Side-chain swaps in an antibody Fv against a bacterial peroxiredoxin

The target was a bacterial thioredoxin-dependent peroxiredoxin, an enzyme that reduces peroxides.

Target sequence: MDKVQPITCVATSDLTVNIPDTQGRNIVLYFYPKDATPGCTTEGQDFRDNHQAFVDANSVIYGVSKDDLAKHEKFKAKQEFPFELIADTEGELCEAFGVWQLKKFMGKEYMGIVRSTFVIDANGNVLKSWDKVKVKGHVDEVLAFVKTL

Starting Fv: VH: DVQLQESGPSLVKPSQTLSLTCSVTGDSITKGILSWIRKFPGNRLEYMGYVDDEDEAHYNPSLKSRISITRDTSKNQYYLDLNSVTTEDTATYYCANDDQGYWGQGTLVTVSA VL: DIVLTQSPATLSVTPGNSVSLSCRASQSGSDVVHWYQQKSHESPRLLIKYISTLESGIPSRFRGRGRGTRFRLSINSVETEDFGMYFCQQVGEHHATFGGGTKLEIK

In silico complex, binder last:
């Protein structure tokens, strides 16, 4: 995916989020499997702890999962995330970015979100993507990239 | 092929944290999940949980408040932490890879005052 | 939670005889069921995956079958190397459950 068609999403804080950003910022769009799991909590905390650096790099962070808004509000509040979480309950955004994929646990197949991150400029260009993200060190790598923009 | 080896203390006091390491070696390192399983006295097996190749952990609901499974891919090591142990946590602990075709040798951990 | 009940708990057999081991789930679940053997002082060994598929290197005297809530492991003409513990395992969403095990011992 090289360019994102404009889309409007429902997010926490009673916000509607536009992708690409209508205020000229880069979007750091990260997809994670499920609210309040250990890996998803650590990833969100890493983005939180570096949030000002992303703001200084003209970037806005959005986290995406299929959890509903009520679950997202709890997760955001408990972890004190300064960024918004998009509720992709119908999976439209996950499917558009190709992150809703077949996974396997001990021979049992299931569909799930593959942990991924995209940097999207104000024109809708996907400037960089990370597939099958390993949480440790990931946010630092994303930050380093957005600083080059 | 893959080799797995558990390491850590053989004796832990009640209320402490049991911490184990699983080291993975071999010609080809698997990219799948790694599971922790324990065998109690009396030959009962319990699946404890796993961590996947995206650093997401999933736990047996009976252990959810006490267990942490993590990994360090730069060292090919996986970790089990079990908090607030009691004598009922005395068991042989195993790590096993994706599909559970490869198991470590197991390490006996005794929880005793 | 699904409970797997294995019966009998202990089965004494003379080598050369055949046996059948039972694994029953408390409710319908996934059709992903595996069987493991564990001999004394060894790690568990995968015997059968997906109810009936023999793992590579497992003798053809082992046979798995079942569906729904009822699964069985058969051993035709038990050999002295077959004594030990046998466990069924059912794989669900992000969790797996072992049965209580059947000890196969020499009569």
């Amino acid at each position: 995916m090289d360019k994102v068609q404009p889309i409007t999403c429902v997010a926490t804080s009673d916000l509607t989020v536009n992708i690409p950003d209508t205020q000229g910022r880069n979007i750091v769009l990260y997809f994670y499997p499920k609210d309040a799991t250990p890996g998803c909590t650590t990833e969100g905390q890493d983005f939180r702890d570096n949030h000002q650096a992303f703001v200084d790099a003209n970037s806005v962070i959005y986290g995406v999962s299929k959890d509903d808004l009520a679950k997202h509000e709890k997760f955001k509040a408990k972890q004190e995330f300064p960024f918004e979480l998009i509720a992709d309950t119908e999976g439209e955004l996950c499917e558009a970015f190709g992150v809703w994929q077949l996974k396997k646990f001990m021979g049992k197949e299931y569909m799930g979100i593959v942990r991924s991150t995209f940097v999207i400029d104000a024109n809708g260009n996907v400037l960089k993507s990370w597939d099958k993200v390993k949480v440790k060190g990931h946010v630092d790598e994303v930050l380093a990239f957005v600083k080059t923009l | 092929d893959v080799q797995l080896q558990e390491s850590g203390p053989s004796l832990v006091k009640p209320s402490q944290t049991l911490s184990l390491t699983c080291s993975v070696t071999g010609d080809s390192i698997t990219k799948g999940i790694l599971s922790w399983i324990r065998k109690f006295p009396g030959n009962r097996l319990e699946y404890m949980g796993y961590v996947d190749d995206e650093d997401e952990a999933h736990y047996n609901p009976s252990l959810k408040s006490r267990i942490s499974i993590t990994r360090d891919t730069s060292k090919n090591q996986y970790y089990l932490d079990l908090n607030s142990v009691t004598t009922e946590d005395t068991a042989t602990y195993y790590c096993a890879n994706d599909d559970q075709g490869y198991w470590g040798q197991g390490t006996l951990v005794t929880v005793s005052a | 939670d699904i409970v797997l009940t294995q019966s009998p708990a202990t089965l004494s057999v003379t080598p050369g005889n055949s046996v059948s081991l039972s694994c029953r789930a408390s409710q319908s679940g996934s059709d992903v069921v595996h069987w493991y053997q564990q001999k004394s002082h060894e790690s568990p060994r995968l015997l059968i995956k997906y109810i009936s598929t023999l793992e590579s290197g497992i003798p053809s005297r082992f046979r798995g079958r079942g569906r729904g809530t009822r699964f069985r492991l058969s051993i035709n003409s038990v050999e002295t190397e077959d004594f030990g513990m046998y466990f069924c395992q059912q794989v669900g969403e992000h969790h797996a459950t072992f049965g209580g095990g059947t000890k196969l011992e020499i009569k």

The site comprised the target's Lys104 to Tyr110 stretch, where two strands flank a short loop, plus patches around Pro38, Arg115 and Lys134. HC and LC mark the antibody's heavy and light chains, each numbered sequentially. All structures and changes in binding came from computation, and none was checked by experiment. Each variant was built on the baseline, meaning the best design up to that point.

The variant with glutamine in place of HC Tyr50, leucine in place of HC Ala57 and arginine in place of LC Gly92 looked, by prediction, like a worse binder than the baseline. In CDR-H2, the tyrosine had rested against target Phe105 and the alanine against target Pro38, while the CDR-L3 glycine had skimmed target Phe105 and Lys108. No reliable complex emerged, so lost aromatic packing and repulsion between arginine and lysine were only possible explanations.

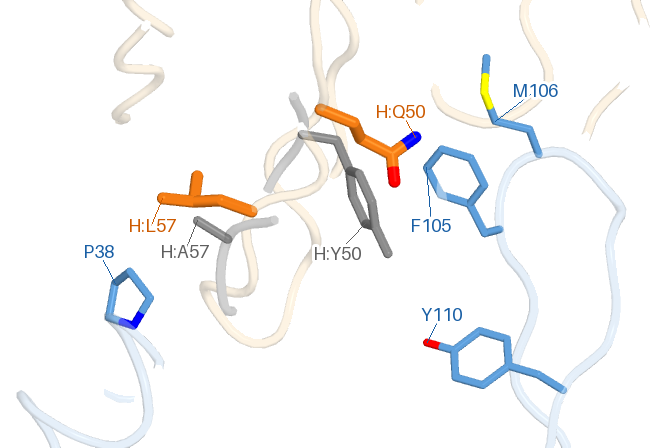
Glutamine for HC Tyr50 and leucine for HC Ala57, with old side chains gray, new ones orange, and target Pro38, Phe105, Met106 and Tyr110 blue. These views use one predicted model apiece and draw its polar contacts as dashes; some don't hold up in repeat predictions, and the text doesn't count them.

With valine in place of HC Ile33 and tyrosine in place of HC Asp53, the Fv was expected to bind less avidly than the baseline. The CDR-H1 isoleucine had leaned on target Phe105, and the CDR-H2 aspartate had just reached target Lys134. Shortening one and neutralizing the other could each have cost something, but the new geometry was uncertain.

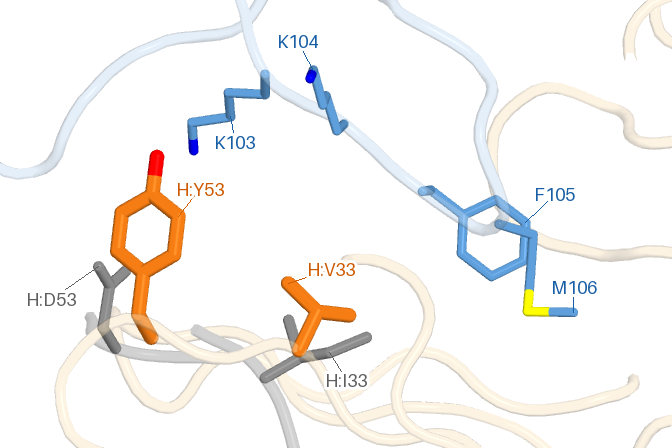
Valine for HC Ile33 and tyrosine for HC Asp53, with target Lys103 to Met106.

Alanine in place of HC Tyr59, together with proline in place of LC Val91, brought a predicted loss of affinity. The tyrosine had covered target Pro38 from CDR-H2, and the valine had met target Phe105 and Met106 from CDR-L3. Alanine removes a ring and proline constrains a loop, though without a dependable model I could blame neither alone.

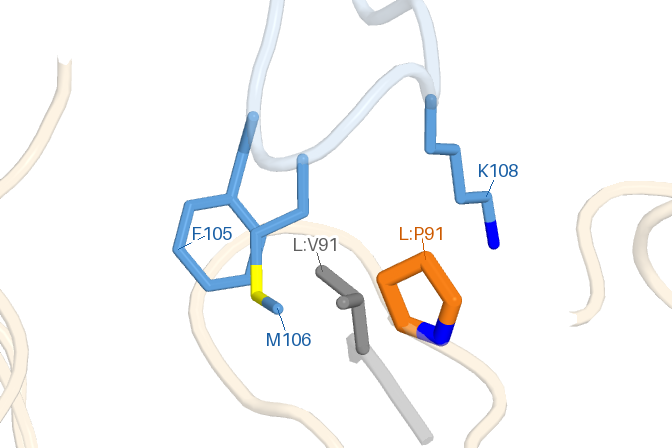
Proline for LC Val91, with target Phe105, Met106 and Lys108.

The variant carrying tyrosine in place of HC Glu54 and tryptophan in place of LC Val91 was modelled as a far worse binder. The CDR-H2 glutamate had formed a salt bridge with target Lys103, contacted target Val114 and hydrogen-bonded to the backbone of target Arg115. Tryptophan may have crowded the space beside target Phe105 and Met106, but the Fv could not be placed with confidence.

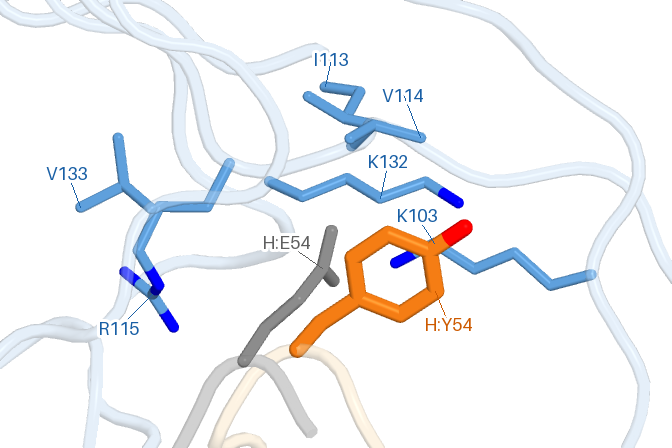
Tyrosine for HC Glu54, overlaid on the earlier pose, with target Lys103, Val114 and Arg115.

Tyrosine in place of HC Glu54, now with phenylalanine in place of HC Tyr59, was expected to make binding less avid. These swaps removed the charge facing target Lys103 and the hydroxyl from the ring beside target Pro38, and left the pose unresolved. The milder setback hinted that tryptophan had added to the previous one, although the differing partner swaps blurred that comparison.

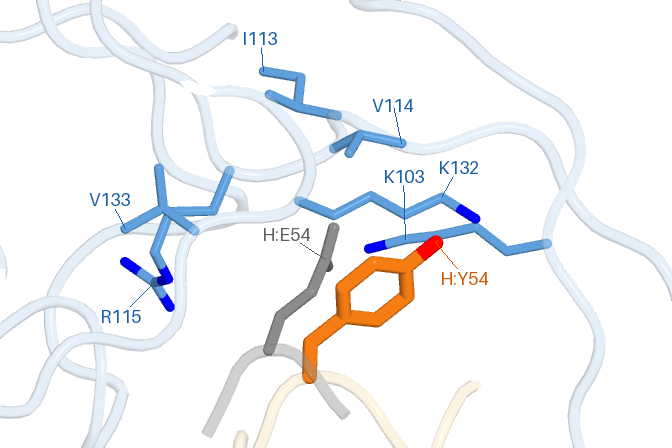
Tyrosine for HC Glu54, with target Lys103, Arg115 and Lys132.

The variant with threonine in place of HC Glu54 and threonine in place of LC His95 lost predicted affinity. Threonine could not reproduce the salt bridge to target Lys103, and the CDR-L3 histidine had only brushed target Phe105. With no trustworthy structure and both changed together, this did not establish that the salt bridge was needed.

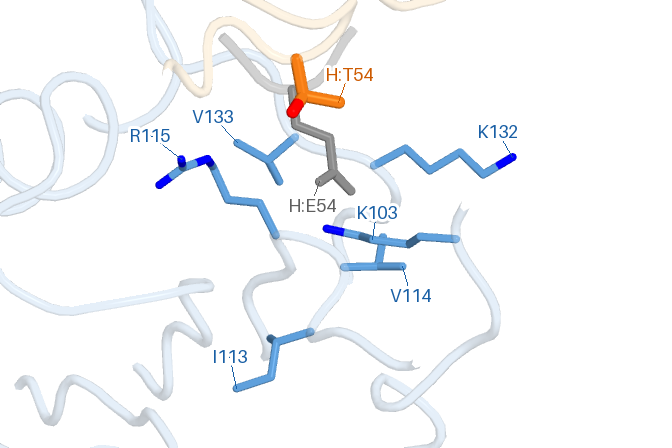
Threonine for HC Glu54, with target Lys103, Val114 and Arg115.

With arginine in place of HC Asp55 and asparagine in place of LC Ser30, the Fv looked like a far worse binder in the prediction. The CDR-H2 aspartate had lain at the fringe of target Gly39, Lys134 and Val135, and the CDR-L1 serine against target Lys108. I suspected the charge reversal near a lysine, but had no firm pose to check.

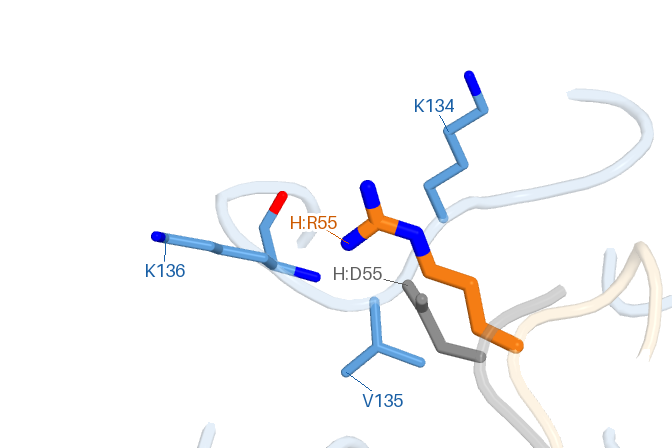
Arginine for HC Asp55, overlaid on the earlier pose, with target Lys134, Val135 and Lys136.

The variant with glutamine in place of HC Ile33 and asparagine in place of HC Asp98 was expected to bind more avidly than the baseline. Glutamine traded packing against target Phe105 for a hydrogen bond to the backbone of target Lys104. In CDR-H3, where the aspartate had hardly reached target Met106, asparagine settled against both that methionine and target Phe105, although HC Gln100 lost its hold on the methionine. A neutral amide is cheaper to bury than a carboxylate, which may have helped. Both swaps entered the baseline.

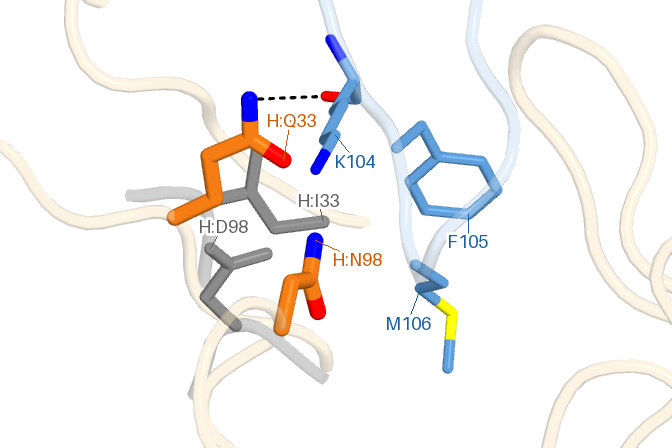
Glutamine for HC Ile33 and asparagine for HC Asp98, with target Lys104, Phe105 and Met106.

Aspartate in place of HC Ser35 and glutamate in place of LC Gln89 caused a large drop in computed affinity. The original residues, in CDR-H1 and CDR-L3, had both grazed target Met106. The new arrangement was unclear, but acids were probably costly to bury so near a hydrophobic side chain.

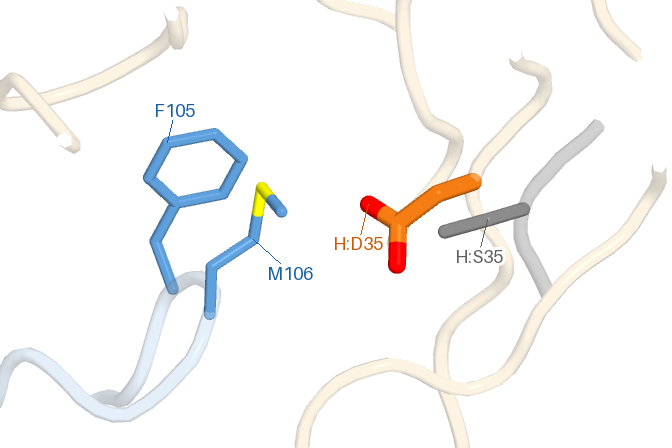
Aspartate for HC Ser35, with target Phe105 and Met106.

The variant with valine in place of HC Thr30, aspartate in place of HC Glu54 and lysine in place of LC His95 was modelled as neither a better nor a worse binder. Aspartate exchanged the glutamate's contacts for a salt bridge with target Arg115, and HC Asp53 gained a backbone hydrogen bond to target Lys134. The CDR-H1 valine and the new lysine stayed marginal to target Lys134 and Phe105, respectively. Gains and losses may have cancelled, and the baseline stood.

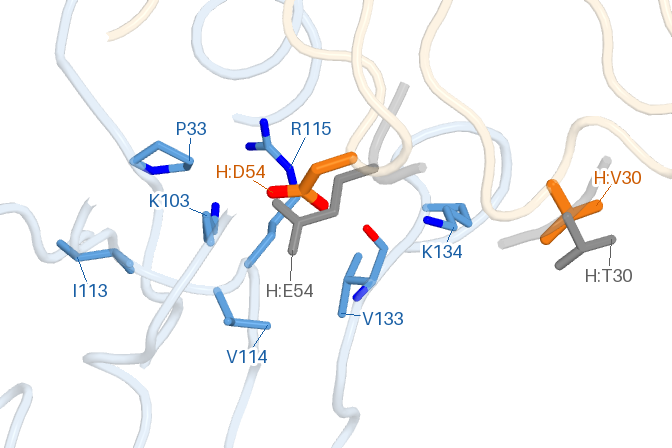
Aspartate for HC Glu54 and valine for HC Thr30, with target Lys103, Arg115 and Lys134.

With isoleucine in place of HC Glu54, aspartate in place of HC Glu56 and glutamate in place of LC Gly92, the Fv was predicted to bind more avidly. Isoleucine gave up the old contacts and lay against target Lys132 and Lys134, perhaps using their aliphatic stems. The shorter CDR-H2 acid kept the salt bridge to target Arg115 but shed hydrogen bonds to target Thr37 and the backbone of target Gly39 and Cys40. LC Glu92 remained at the edge of target Phe105 and Lys108, where its charge may have suited the lysine. No swap could be credited alone, and all three were carried forward.

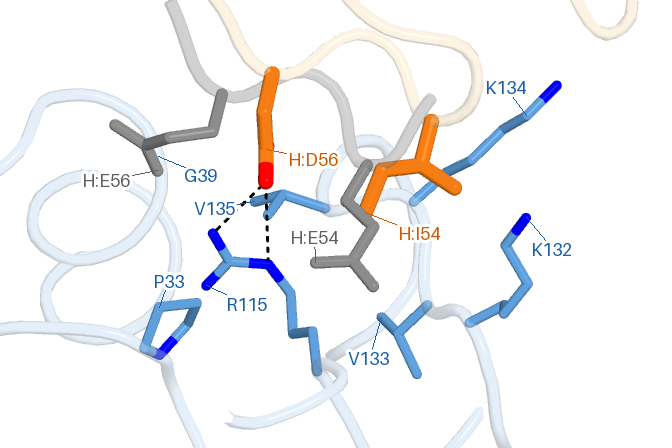
Isoleucine for HC Glu54 and aspartate for HC Glu56, with target Arg115, Lys132 and Lys134.

The variant with isoleucine in place of HC Tyr50 and valine in place of LC His94 lost a great deal of predicted affinity. The tyrosine had supported target Phe105, and the CDR-L3 histidine target Tyr110. Smaller, branched side chains plausibly made poor substitutes in these ring-to-ring contacts, though no settled pose showed it.

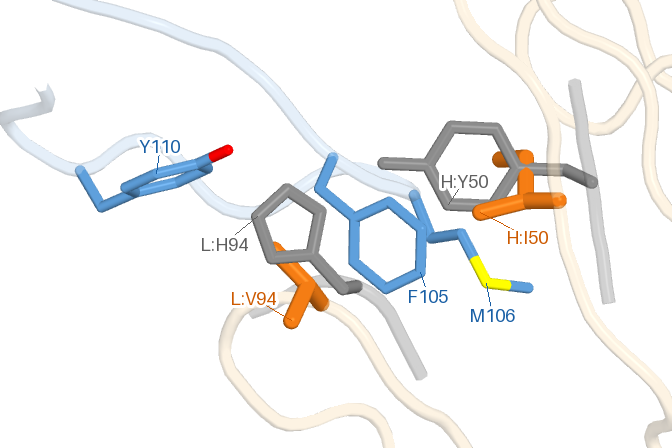
Valine for LC His94 and isoleucine for HC Tyr50, with target Phe105, Met106 and Tyr110.

Leucine in place of HC Gly101 and phenylalanine in place of LC His95 gave what looked, by computation, like a better binder. The CDR-H3 glycine had made no consistent contact, whereas leucine reached target Met106. Phenylalanine, like the histidine, scarcely met target Phe105, and LC Tyr50 in CDR-L2 lost a hydrogen bond to the backbone of target Gly107. Extra hydrophobic cover for the methionine seemed a reasonable explanation, but the swaps were not tested apart. Both joined the baseline.

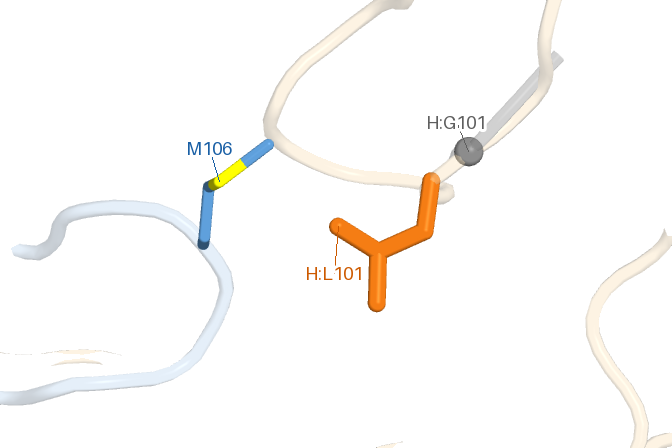
Leucine for HC Gly101, with target Met106.

The variant with phenylalanine in place of HC Tyr50 and glutamine in place of HC Asn98 was expected to bind far less avidly. Phenylalanine preserved the contact with target Phe105, but glutamine only skirted target Lys104, Phe105 and Met106, losing the asparagine's close fit. A new hydrogen bond from LC His94 to target Tyr110 did not compensate. The longer amide may have fitted poorly, though the missing tyrosine hydroxyl could also have mattered.

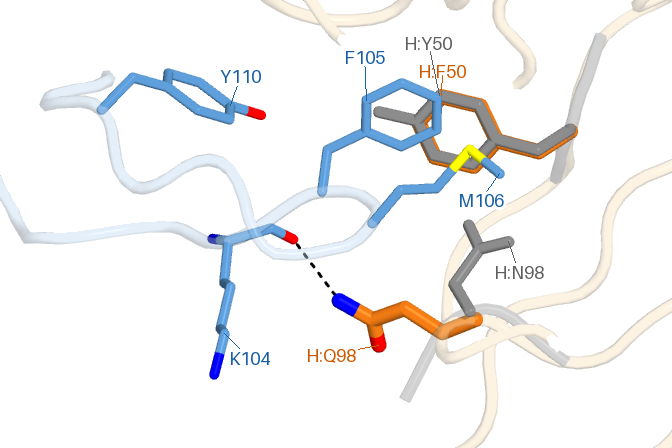
Glutamine for HC Asn98 and phenylalanine for HC Tyr50, with target Phe105, Met106 and Tyr110.

With histidine in place of HC Tyr50, phenylalanine in place of HC Leu101 and asparagine in place of LC Val91, predicted affinity fell steeply. The new rings still met target Phe105 and Met106, respectively, but asparagine loosened the valine's packing against those residues and target Lys108. Framework HC Tyr47 also lost touch with the methionine. Although HC Gln33 regained a hydrogen bond to the backbone of target Lys104 and LC Ala96 reached target Phe105, the weakened hydrophobic lining probably counted for more.

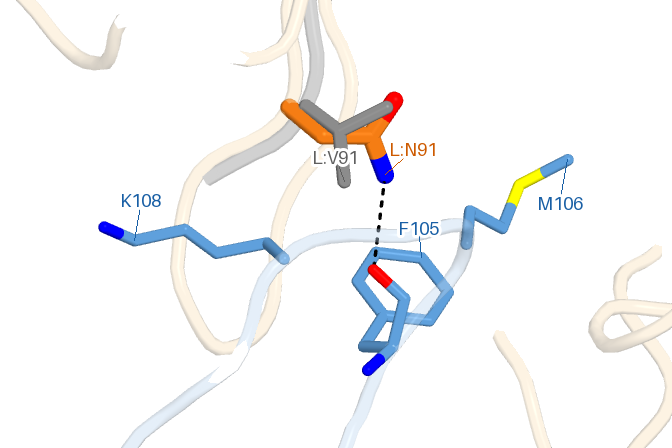
Asparagine for LC Val91, with target Phe105, Met106 and Lys108.

The variant with isoleucine in place of HC Asn98 and valine in place of LC Ala96 looked like a far worse binder when modelled. The asparagine had nestled against target Phe105 and Met106, which the CDR-L3 alanine had only lightly touched. Branched side chains may have overfilled that space, but the binding mode was too uncertain to tell.

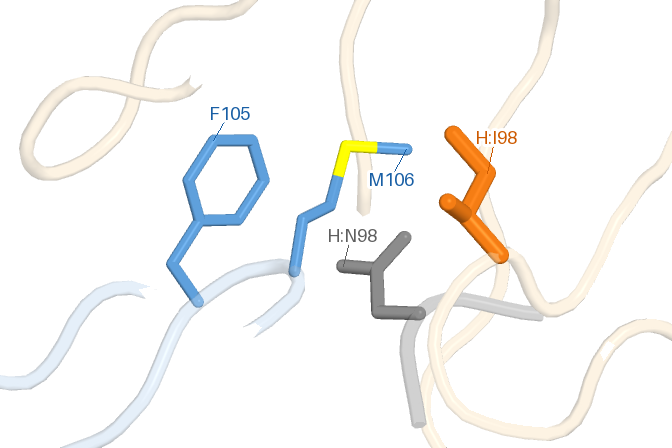
Isoleucine for HC Asn98, overlaid on the earlier pose, with target Phe105 and Met106.

The best design overall carried HC Gln33, Ile54, Asp56, Asn98 and Leu101, with LC Glu92 and Phe95. It was predicted to bind far better than the starting Fv, through a confidently modelled interface.

Final Fv: VH: DVQLQESGPSLVKPSQTLSLTCSVTGDSITKGQLSWIRKFPGNRLEYMGYVDDIDDAHYNPSLKSRISITRDTSKNQYYLDLNSVTTEDTATYYCANNDQLYWGQGTLVTVSA VL: DIVLTQSPATLSVTPGNSVSLSCRASQSGSDVVHWYQQKSHESPRLLIKYISTLESGIPSRFRGRGRGTRFRLSINSVETEDFGMYFCQQVEEHFATFGGGTKLEIK

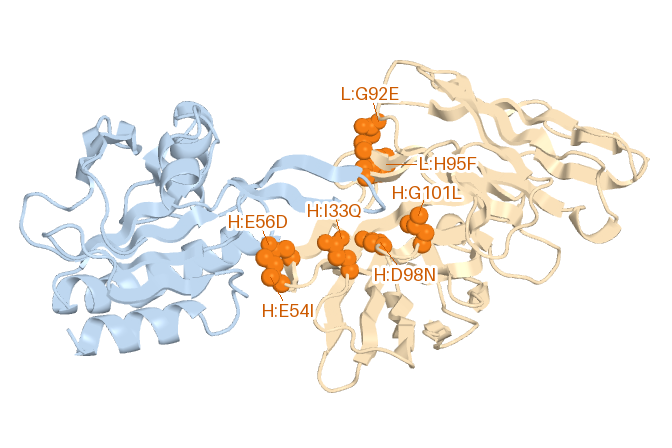
The whole final complex, with the target pale blue, the Fv pale orange and the changed side chains as orange spheres.

Above all, the predictions favored a close-fitting, uncharged enclosure for target Phe105 and Met106. It came from aromatic HC Tyr47 and Tyr50, aliphatic HC Leu101 and LC Val91, and the short amide of HC Asn98, with LC His34 hydrogen-bonding to the methionine's backbone. Alongside, small LC Ser30 and Val32 met target Lys108, LC Tyr50 covered target Gly107, and LC Glu93 and His94 met target Tyr110. At the basic patch they favored acids flanking a hydrophobic residue: HC Asp53 paired with target Lys132, HC Asp56 with target Arg115, and HC Ile54 lay along target Lys132 to Lys134.

The predictions disfavored variants that added acids beside target Met106, put a positive charge at HC position 55, lengthened or branched HC Asn98, or replaced HC Tyr50 or LC Val91. Because every variant combined swaps, each of these preferences remained an inference.